A nanobody against a bacterial carrier domain-containing protein

The binder covered a mostly helical face of a bacterial carrier domain-containing protein, made up of the beginning of the chain and a long stretch near its C-terminus. Acidic and basic side chains lay there among small hydrophobic ones and a tyrosine. Nothing here was measured: every structure and outcome was predicted.

Target: MTDEDIRSVLRDELGRIAPEIDFDRLDPSVDLREQADLDSMDVLNLLTALHQRLGVDIPESKAAALATVDAVVAYISSRRSGL

Starting nanobody: QVQLQESGGGLVQAGGSLRLSCAASGSIHIIYQSGWYRQAPGKEREFVAGIDIVGDTNYADSVKGRFTISRDNAKNTVYLQMNSLKPEDTAVYYCAVRARLPGVRLGSSGSSYIYWGQGTQVTVSS

The predicted pose of the binder on its target:
Amino acid sequence: MTDEDIRSVLRDELGRIAPEIDFDRLDPSVDLREQADLDSMDVLNLLTALHQRLGVDIPESKAAALATVDAVVAYISSRRSGL
Amino acid sequence: QVQLQESGGGLVQAGGSLRLSCAASGSIHIIYQSGWYRQAPGKEREFVAGIDIVGDTNYADSVKGRFTISRDNAKNTVYLQMNSLKPEDTAVYYCAVRARLPGVRLGSSGSSYIYWGQGTQVTVSS
């Protein structure tokens, strides 16, 4: 699974939670809650959906570190394929 | 361009300890994960330890409980603390980093790459 594939899944799942968001206009380095009308529960729901769809364990304790598109892609990429 | 420099290798007696460092230089946007591999003469390069963006660690079974990977994000440096060293640990140790460079857009083909260091020799004598 490439970074492009992970981004596509993230776009799909974010679109289900917040369909008003233009994913292509998001800054991937900025906290999703700062640039979109999302709260901490929305981010947690997003991470839960990614876990279910991609089989990557995402502990609730890591949610604060996984609040940007960059961080989510990096985390999933590292868990699905090693160095 | 990203360059990785390992240091801290050397000769040590069995049962001893060494700490390896890997300093990353150059412009980096984000580090996805860092790790250590090793290669003994006549053998294939093998995974030793890794650490991801959230700090979760992973180890080869042969080193679990003896080696500890850590990092200092402020210095773009990853470490490998090697305790209870055995002659079987003798190898060249390589640092590896998966990272995205500044200006590389997320989702483009080849958006992240694996960078390798030059290696540092660790020799464990009996």

Numbering runs sequentially along each chain, without an antibody scheme. All swaps were in the binder, and each mutant was built on and compared with the working design, the best one so far.

Mutant 1. The Asp56→Leu variant was predicted to bind the target far worse. In CDR2, Asp56 had formed salt bridges with target Lys62 and Arg79, which leucine cannot do. No reliable binding pose emerged, suggesting that the starting design depended on that pairing.

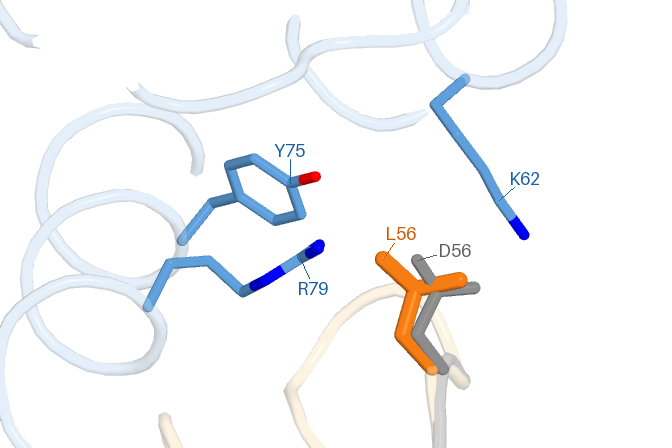
Asp56→Leu laid onto the earlier pose near target Lys62, Tyr75 and Arg79, with the old side chain gray, the new one orange and target residues blue. Throughout, dashed lines are the polar contacts of just the one model drawn; the text counts only contacts that most of the models share.

Mutant 2. Under His29→Gly + Gln33→Ile + Ile114→Leu, predicted binding was essentially unaffected. In CDR1, Gly29 gave up the hydrogen bond to target Asp70, while Ile33 kept glutamine's contacts with target Ser78 and Leu83 and added Gly82. Leu114 in CDR3 still lay against target Leu83. Gains and losses may have cancelled, and the swaps were not kept.

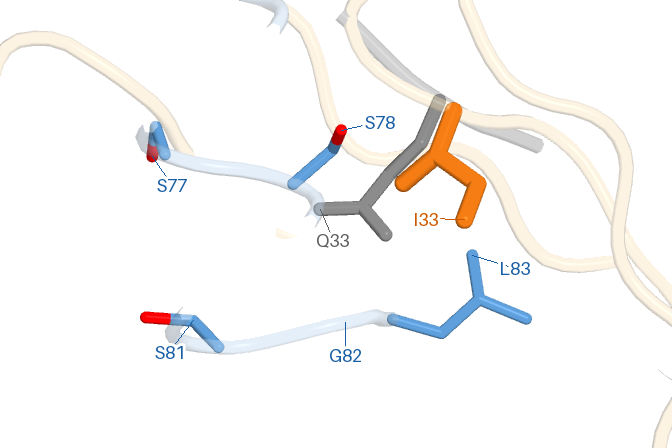
Gln33→Ile beside target Ser78, Gly82 and Leu83.

Mutant 3. With Gly35→Leu + Ser111→Arg, the binder was expected to grip far more loosely, and it could not be placed with confidence. Gly35 in CDR1 had grazed target Leu83, and Ser111 in CDR3 had hydrogen-bonded to target Asp3. Arginine might seem a natural partner for aspartate, but either swap could have added too much bulk.

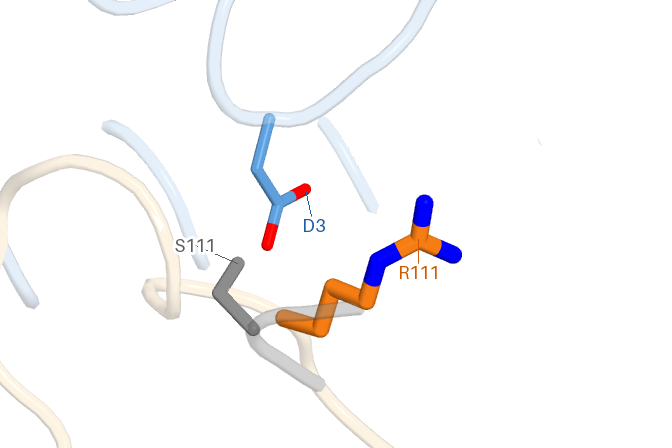
Ser111→Arg near target Asp3.

Mutant 4. Ile30→Phe + Arg98→Ser + Ser108→Lys yielded a far looser predicted binder with no dependable pose. Ile30 had rested on target Asp70, Arg98 had hydrogen-bonded to the backbone of target Gly82, and Ser108 had brushed target Glu4. Serine probably lacked arginine's reach, though the three effects could not be separated.

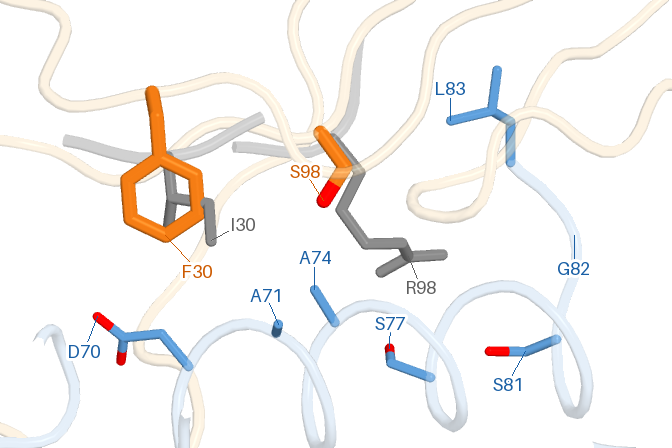
Ile30→Phe and Arg98→Ser laid onto the earlier pose, with target Asp70, Gly82 and Leu83.

Mutant 5. The Tyr32→His + Ser108→Gly variant bound far worse in the prediction, leaving its pose uncertain. Tyr32 in CDR1 had bridged two target helices, hydrogen-bonding to Asp3 while lying against Ala74 and Ser77. The shorter histidine plausibly could not span that gap, although glycine may also have loosened CDR3.

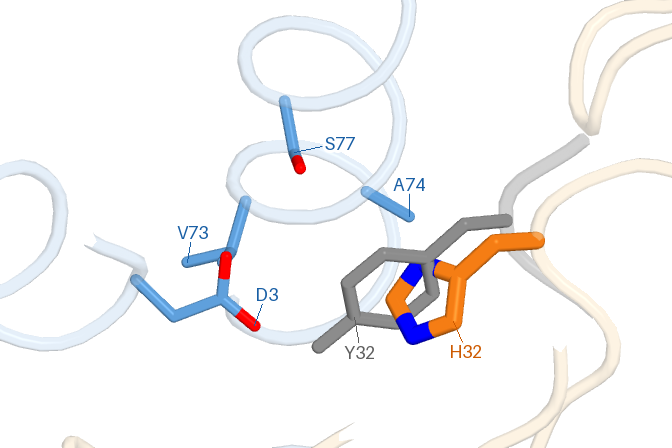
Tyr32→His among target Asp3, Val73, Ala74 and Ser77.

Mutant 6. Under His29→Tyr + Gln33→Gly, predicted binding was better, and this became the working design. Tyr29 kept the hydrogen bond to target Asp70 and also packed against it. Gly33 largely withdrew from target Ser78 and Leu83, while binder Tyr32 gained a backbone hydrogen bond to that serine and binder Arg98 engaged that leucine. Removing the glutamine may have let its neighbours settle closer, but neither swap was tested alone.

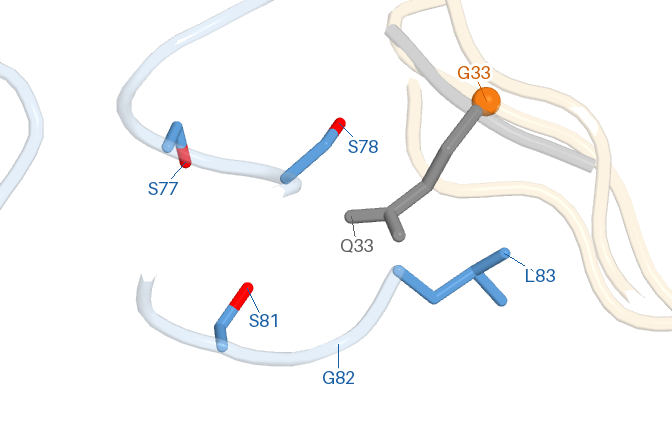
Gln33→Gly near target Ser78 and Leu83.

Mutant 7. Once Tyr29→Asn + Asp56→Arg were made, the modelled grip was far looser and no trustworthy pose remained. Asparagine removed the ring that had lain on target Asp70. Arginine put a positive charge where aspartate had paired with target Lys62 and Arg79, so repulsion was a likely contributor.

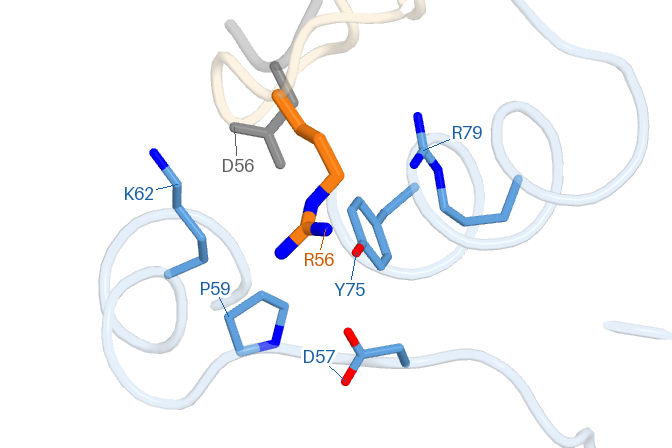
Asp56→Arg near target Lys62, Tyr75 and Arg79.

Mutant 8. Gly33→Arg + Ile53→Leu + Gly110→Thr gave a far weaker predicted binder that could not be positioned reliably. Gly33 had skimmed target Ser78 and Leu83, Ile53 had sat on target Ala74 and Tyr75, and Gly110's backbone had hydrogen-bonded to target Arg7. Replacing the glycines could have crowded the interface or altered the loops.

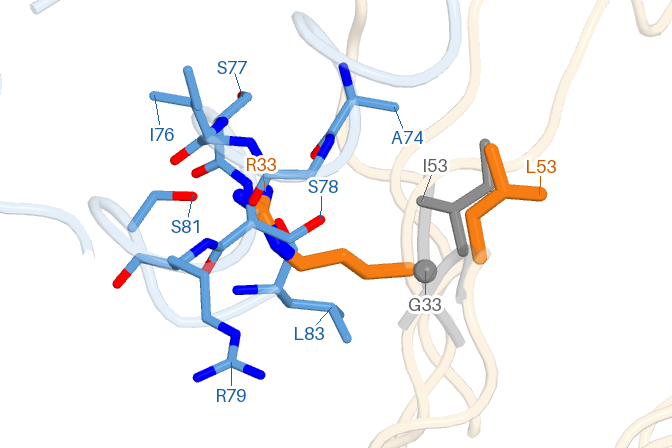
Ile53→Leu and Gly33→Arg laid onto the earlier pose, with target Ala74, Tyr75, Ser78 and Leu83.

Mutant 9. The Ser34→Phe + Ser109→Gly + Ser112→Thr variant was computed to bind far worse. Phe34 stayed marginal to target Leu83, and Gly109 lost serine's light contact with target Glu4 and Arg7. Thr112 gave up the side-chain and backbone hydrogen bonds to target Asp3, and neighbouring CDR3 backbone bonds to target Arg7 vanished too. This suggested that the serine-rich stretch had been pulled out of position.

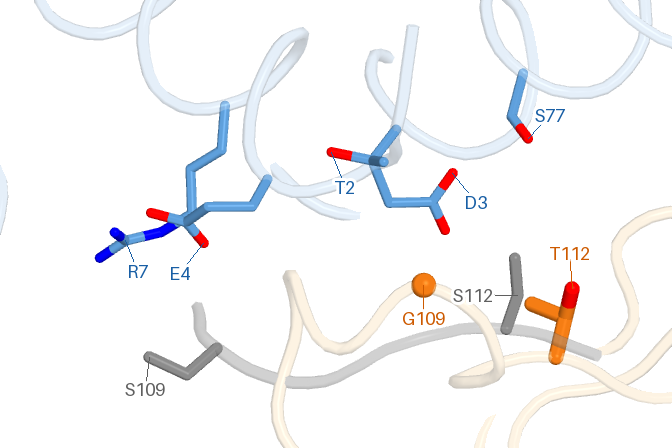
Ser112→Thr and Ser109→Gly near target Asp3, Glu4 and Arg7.

Mutant 10. Under Asp56→Gly + Gly107→Ile + Ser109→Thr, predicted binding was far worse, with no credible pose. Glycine removed the salt bridges to target Lys62 and Arg79 and offered nothing in return. Gly107 and Ser109 had only skirted target Pro28, Glu4 and Arg7, but branched side chains may have strained their loop.

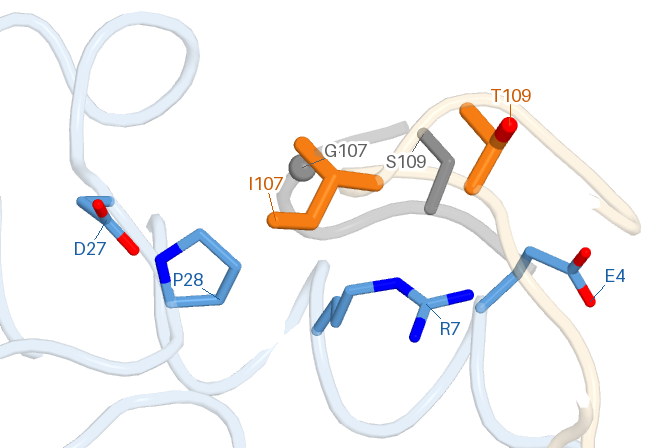
Gly107→Ile and Ser109→Thr near target Glu4, Arg7 and Pro28.

Mutant 11. With Asp56→Leu, the binder was expected to grip more tightly, and the swap was carried forward. Leucine traded the salt bridges for hydrophobic packing on target Pro59 and Tyr75, and binder Val54 regained a backbone hydrogen bond to target Lys62. The same swap had fared far worse in mutant 1, before Tyr29 and Gly33 were present. Perhaps the revised CDR1 held the pose well enough to make the salt bridges dispensable.

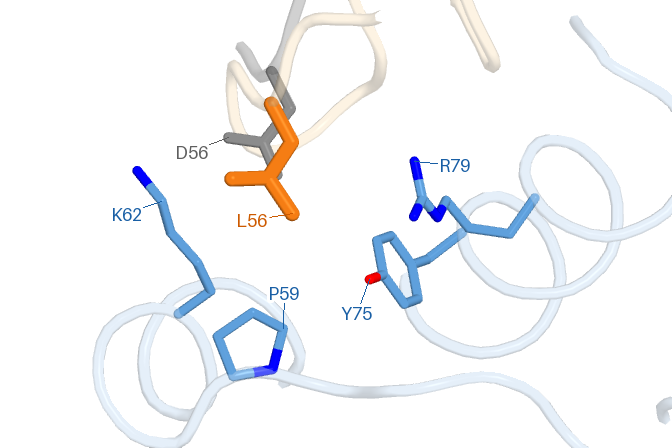
Asp56→Leu among target Pro59, Lys62, Tyr75 and Arg79.

Mutant 12. Ile53→Val + Val97→Ile yielded a predicted binder equivalent to the working design, and neither swap was kept. Val53 retained contact with target Tyr75 and added Ala74, so a smaller branched side chain apparently sufficed. Ile97 in CDR3, where valine had made no lasting contact, only just reached target Leu83.

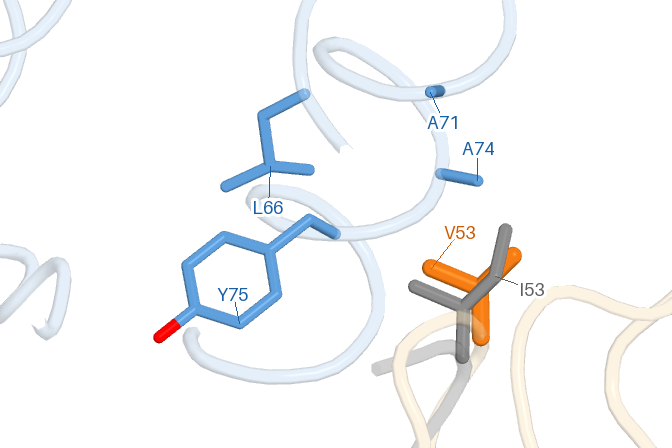
Ile53→Val beside target Ala74 and Tyr75.

Mutant 13. The Ile114→Glu variant was predicted to bind worse. Glutamate lay against target Leu83 more fully than isoleucine had, but binder Arg98 lost its salt bridge to target Asp3 and its hydrogen bond to target Ser77. The new negative charge may have drawn the arginine away.

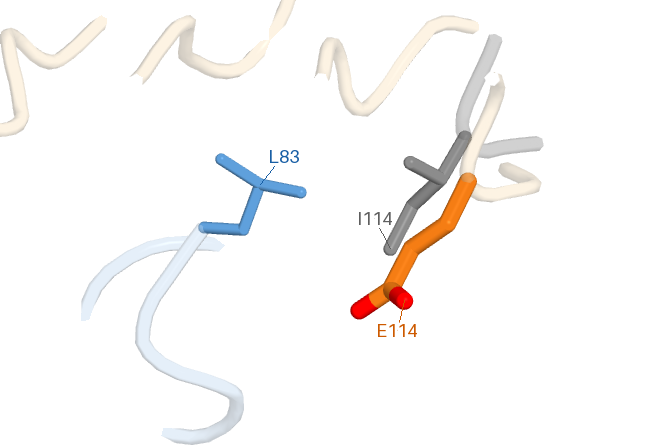
Ile114→Glu beside target Leu83.

Mutant 14. Under Leu106→Val + Ile114→Glu, modelled binding was worse. In CDR3, Val106 kept leucine's contact with target Arg7 but exchanged target Val73 for Asp3. Glu114 hardly met target Leu83, and binder Arg98 again lost its salt bridge. The valine evidently did not offset the glutamate's cost.

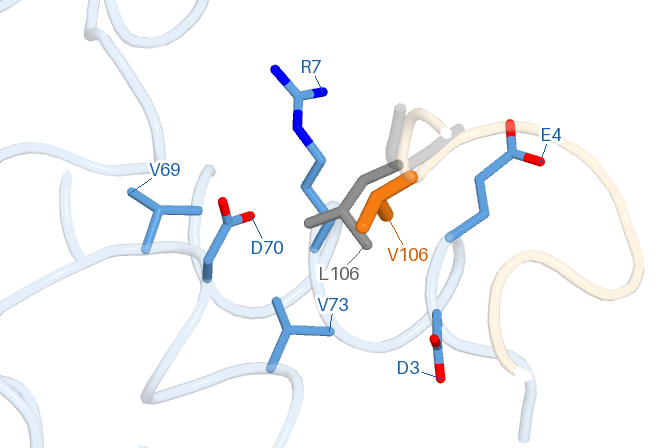
Leu106→Val near target Asp3, Arg7 and Val73.

Mutant 15. Once Val97→Ile + Tyr113→Lys + Ile114→Glu were made, the expected grip was tighter, and all three entered the working design. Ile97 grazed target Leu83, Glu114 packed against it, and position 113 made no steady contact before or after. Binder Ala96 also reached that leucine and binder Ser111 gained a hydrogen bond to target Asp3, though Arg98 lost several polar contacts. The contacts did not clearly explain the gain. Since Glu114 alone had been unfavorable, its companions mattered, perhaps through loop shape or charge balance.

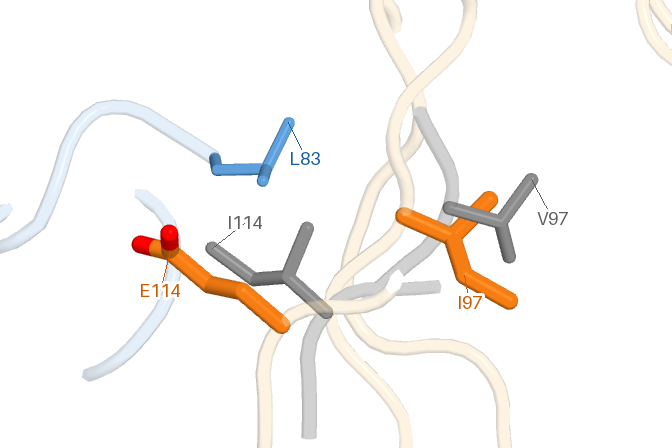
Ile114→Glu and Val97→Ile near target Leu83.

Mutant 16. Ile53→Val + Leu106→Val left predicted binding about level with the working design and was not adopted. Val53 preserved the contacts with target Ala74 and Tyr75. Val106 kept target Val73, added Pro28 and made a backbone hydrogen bond to target Arg7. Binder Tyr32 let go of target Asp3, however, which may have cancelled any benefit.

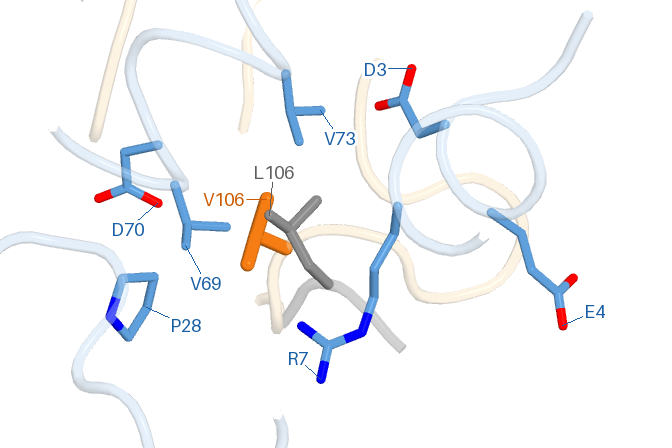
Leu106→Val among target Arg7, Pro28 and Val73.

Mutant 17. The Tyr29→His + Ser111→Ala variant was computed to bind worse. Histidine kept the hydrogen bond to target Asp70 but lost tyrosine's packing. Alanine still touched target Asp3 but had no hydroxyl to bond with it. Either loss could have been responsible.

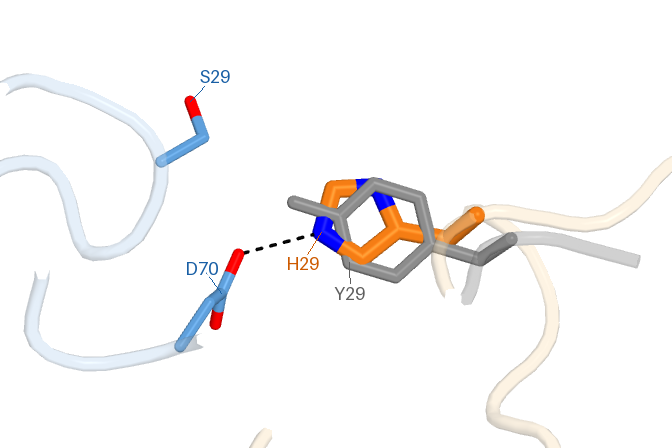
Tyr29→His near target Ser29 and Asp70.

The best design overall was mutant 15, carrying His29→Tyr + Gln33→Gly + Asp56→Leu + Val97→Ile + Tyr113→Lys + Ile114→Glu. It was predicted to bind far better than the starting nanobody, with a confidently modelled interface.

Final design: QVQLQESGGGLVQAGGSLRLSCAASGSIYIIYGSGWYRQAPGKEREFVAGIDIVGLTNYADSVKGRFTISRDNAKNTVYLQMNSLKPEDTAVYYCAIRARLPGVRLGSSGSSKEYWGQGTQVTVSS

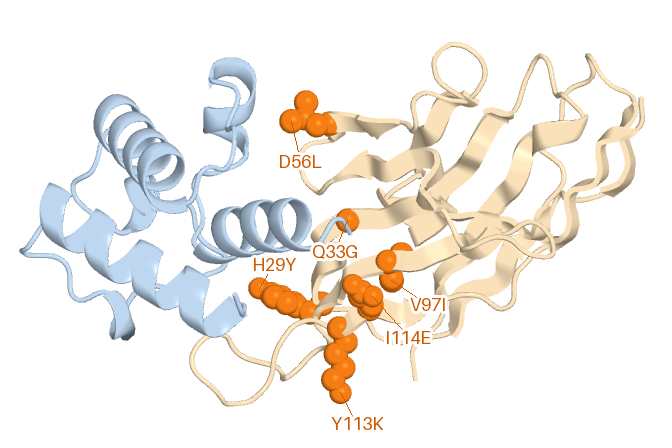
The final complex, with the target pale blue, the binder pale orange and side chains that differ from the start as orange spheres.

The predictions favored hydroxyl-bearing partners for target Asp3, supplied by binder Tyr32, Ser111 and Ser112, with Tyr32 also covering target Ala74 and Ser77. At target Asp70, they favored binder Tyr29 for combined hydrogen bonding and packing, alongside a salt bridge from binder Arg100.

The target patch around Pro59, Leu66, Ala74 and Tyr75 suited aliphatic side chains: isoleucine or valine at binder position 53, valine at 54 and leucine at 56, while binder Asp52 paired with target Arg79. Leucine or valine at binder position 106 could cover target Val73, and binder Ala96, Arg98 and Glu114 gathered around target Leu83.

The predictions argued against Leu56 without the CDR1 changes, and against Glu114 without its companion swaps. Mutants that put arginine or glycine at binder position 56, shortened Tyr32 or Arg98, or added bulk to the glycines and serines of CDR3 also fared poorly, although each of those changes came with others and could not be blamed alone.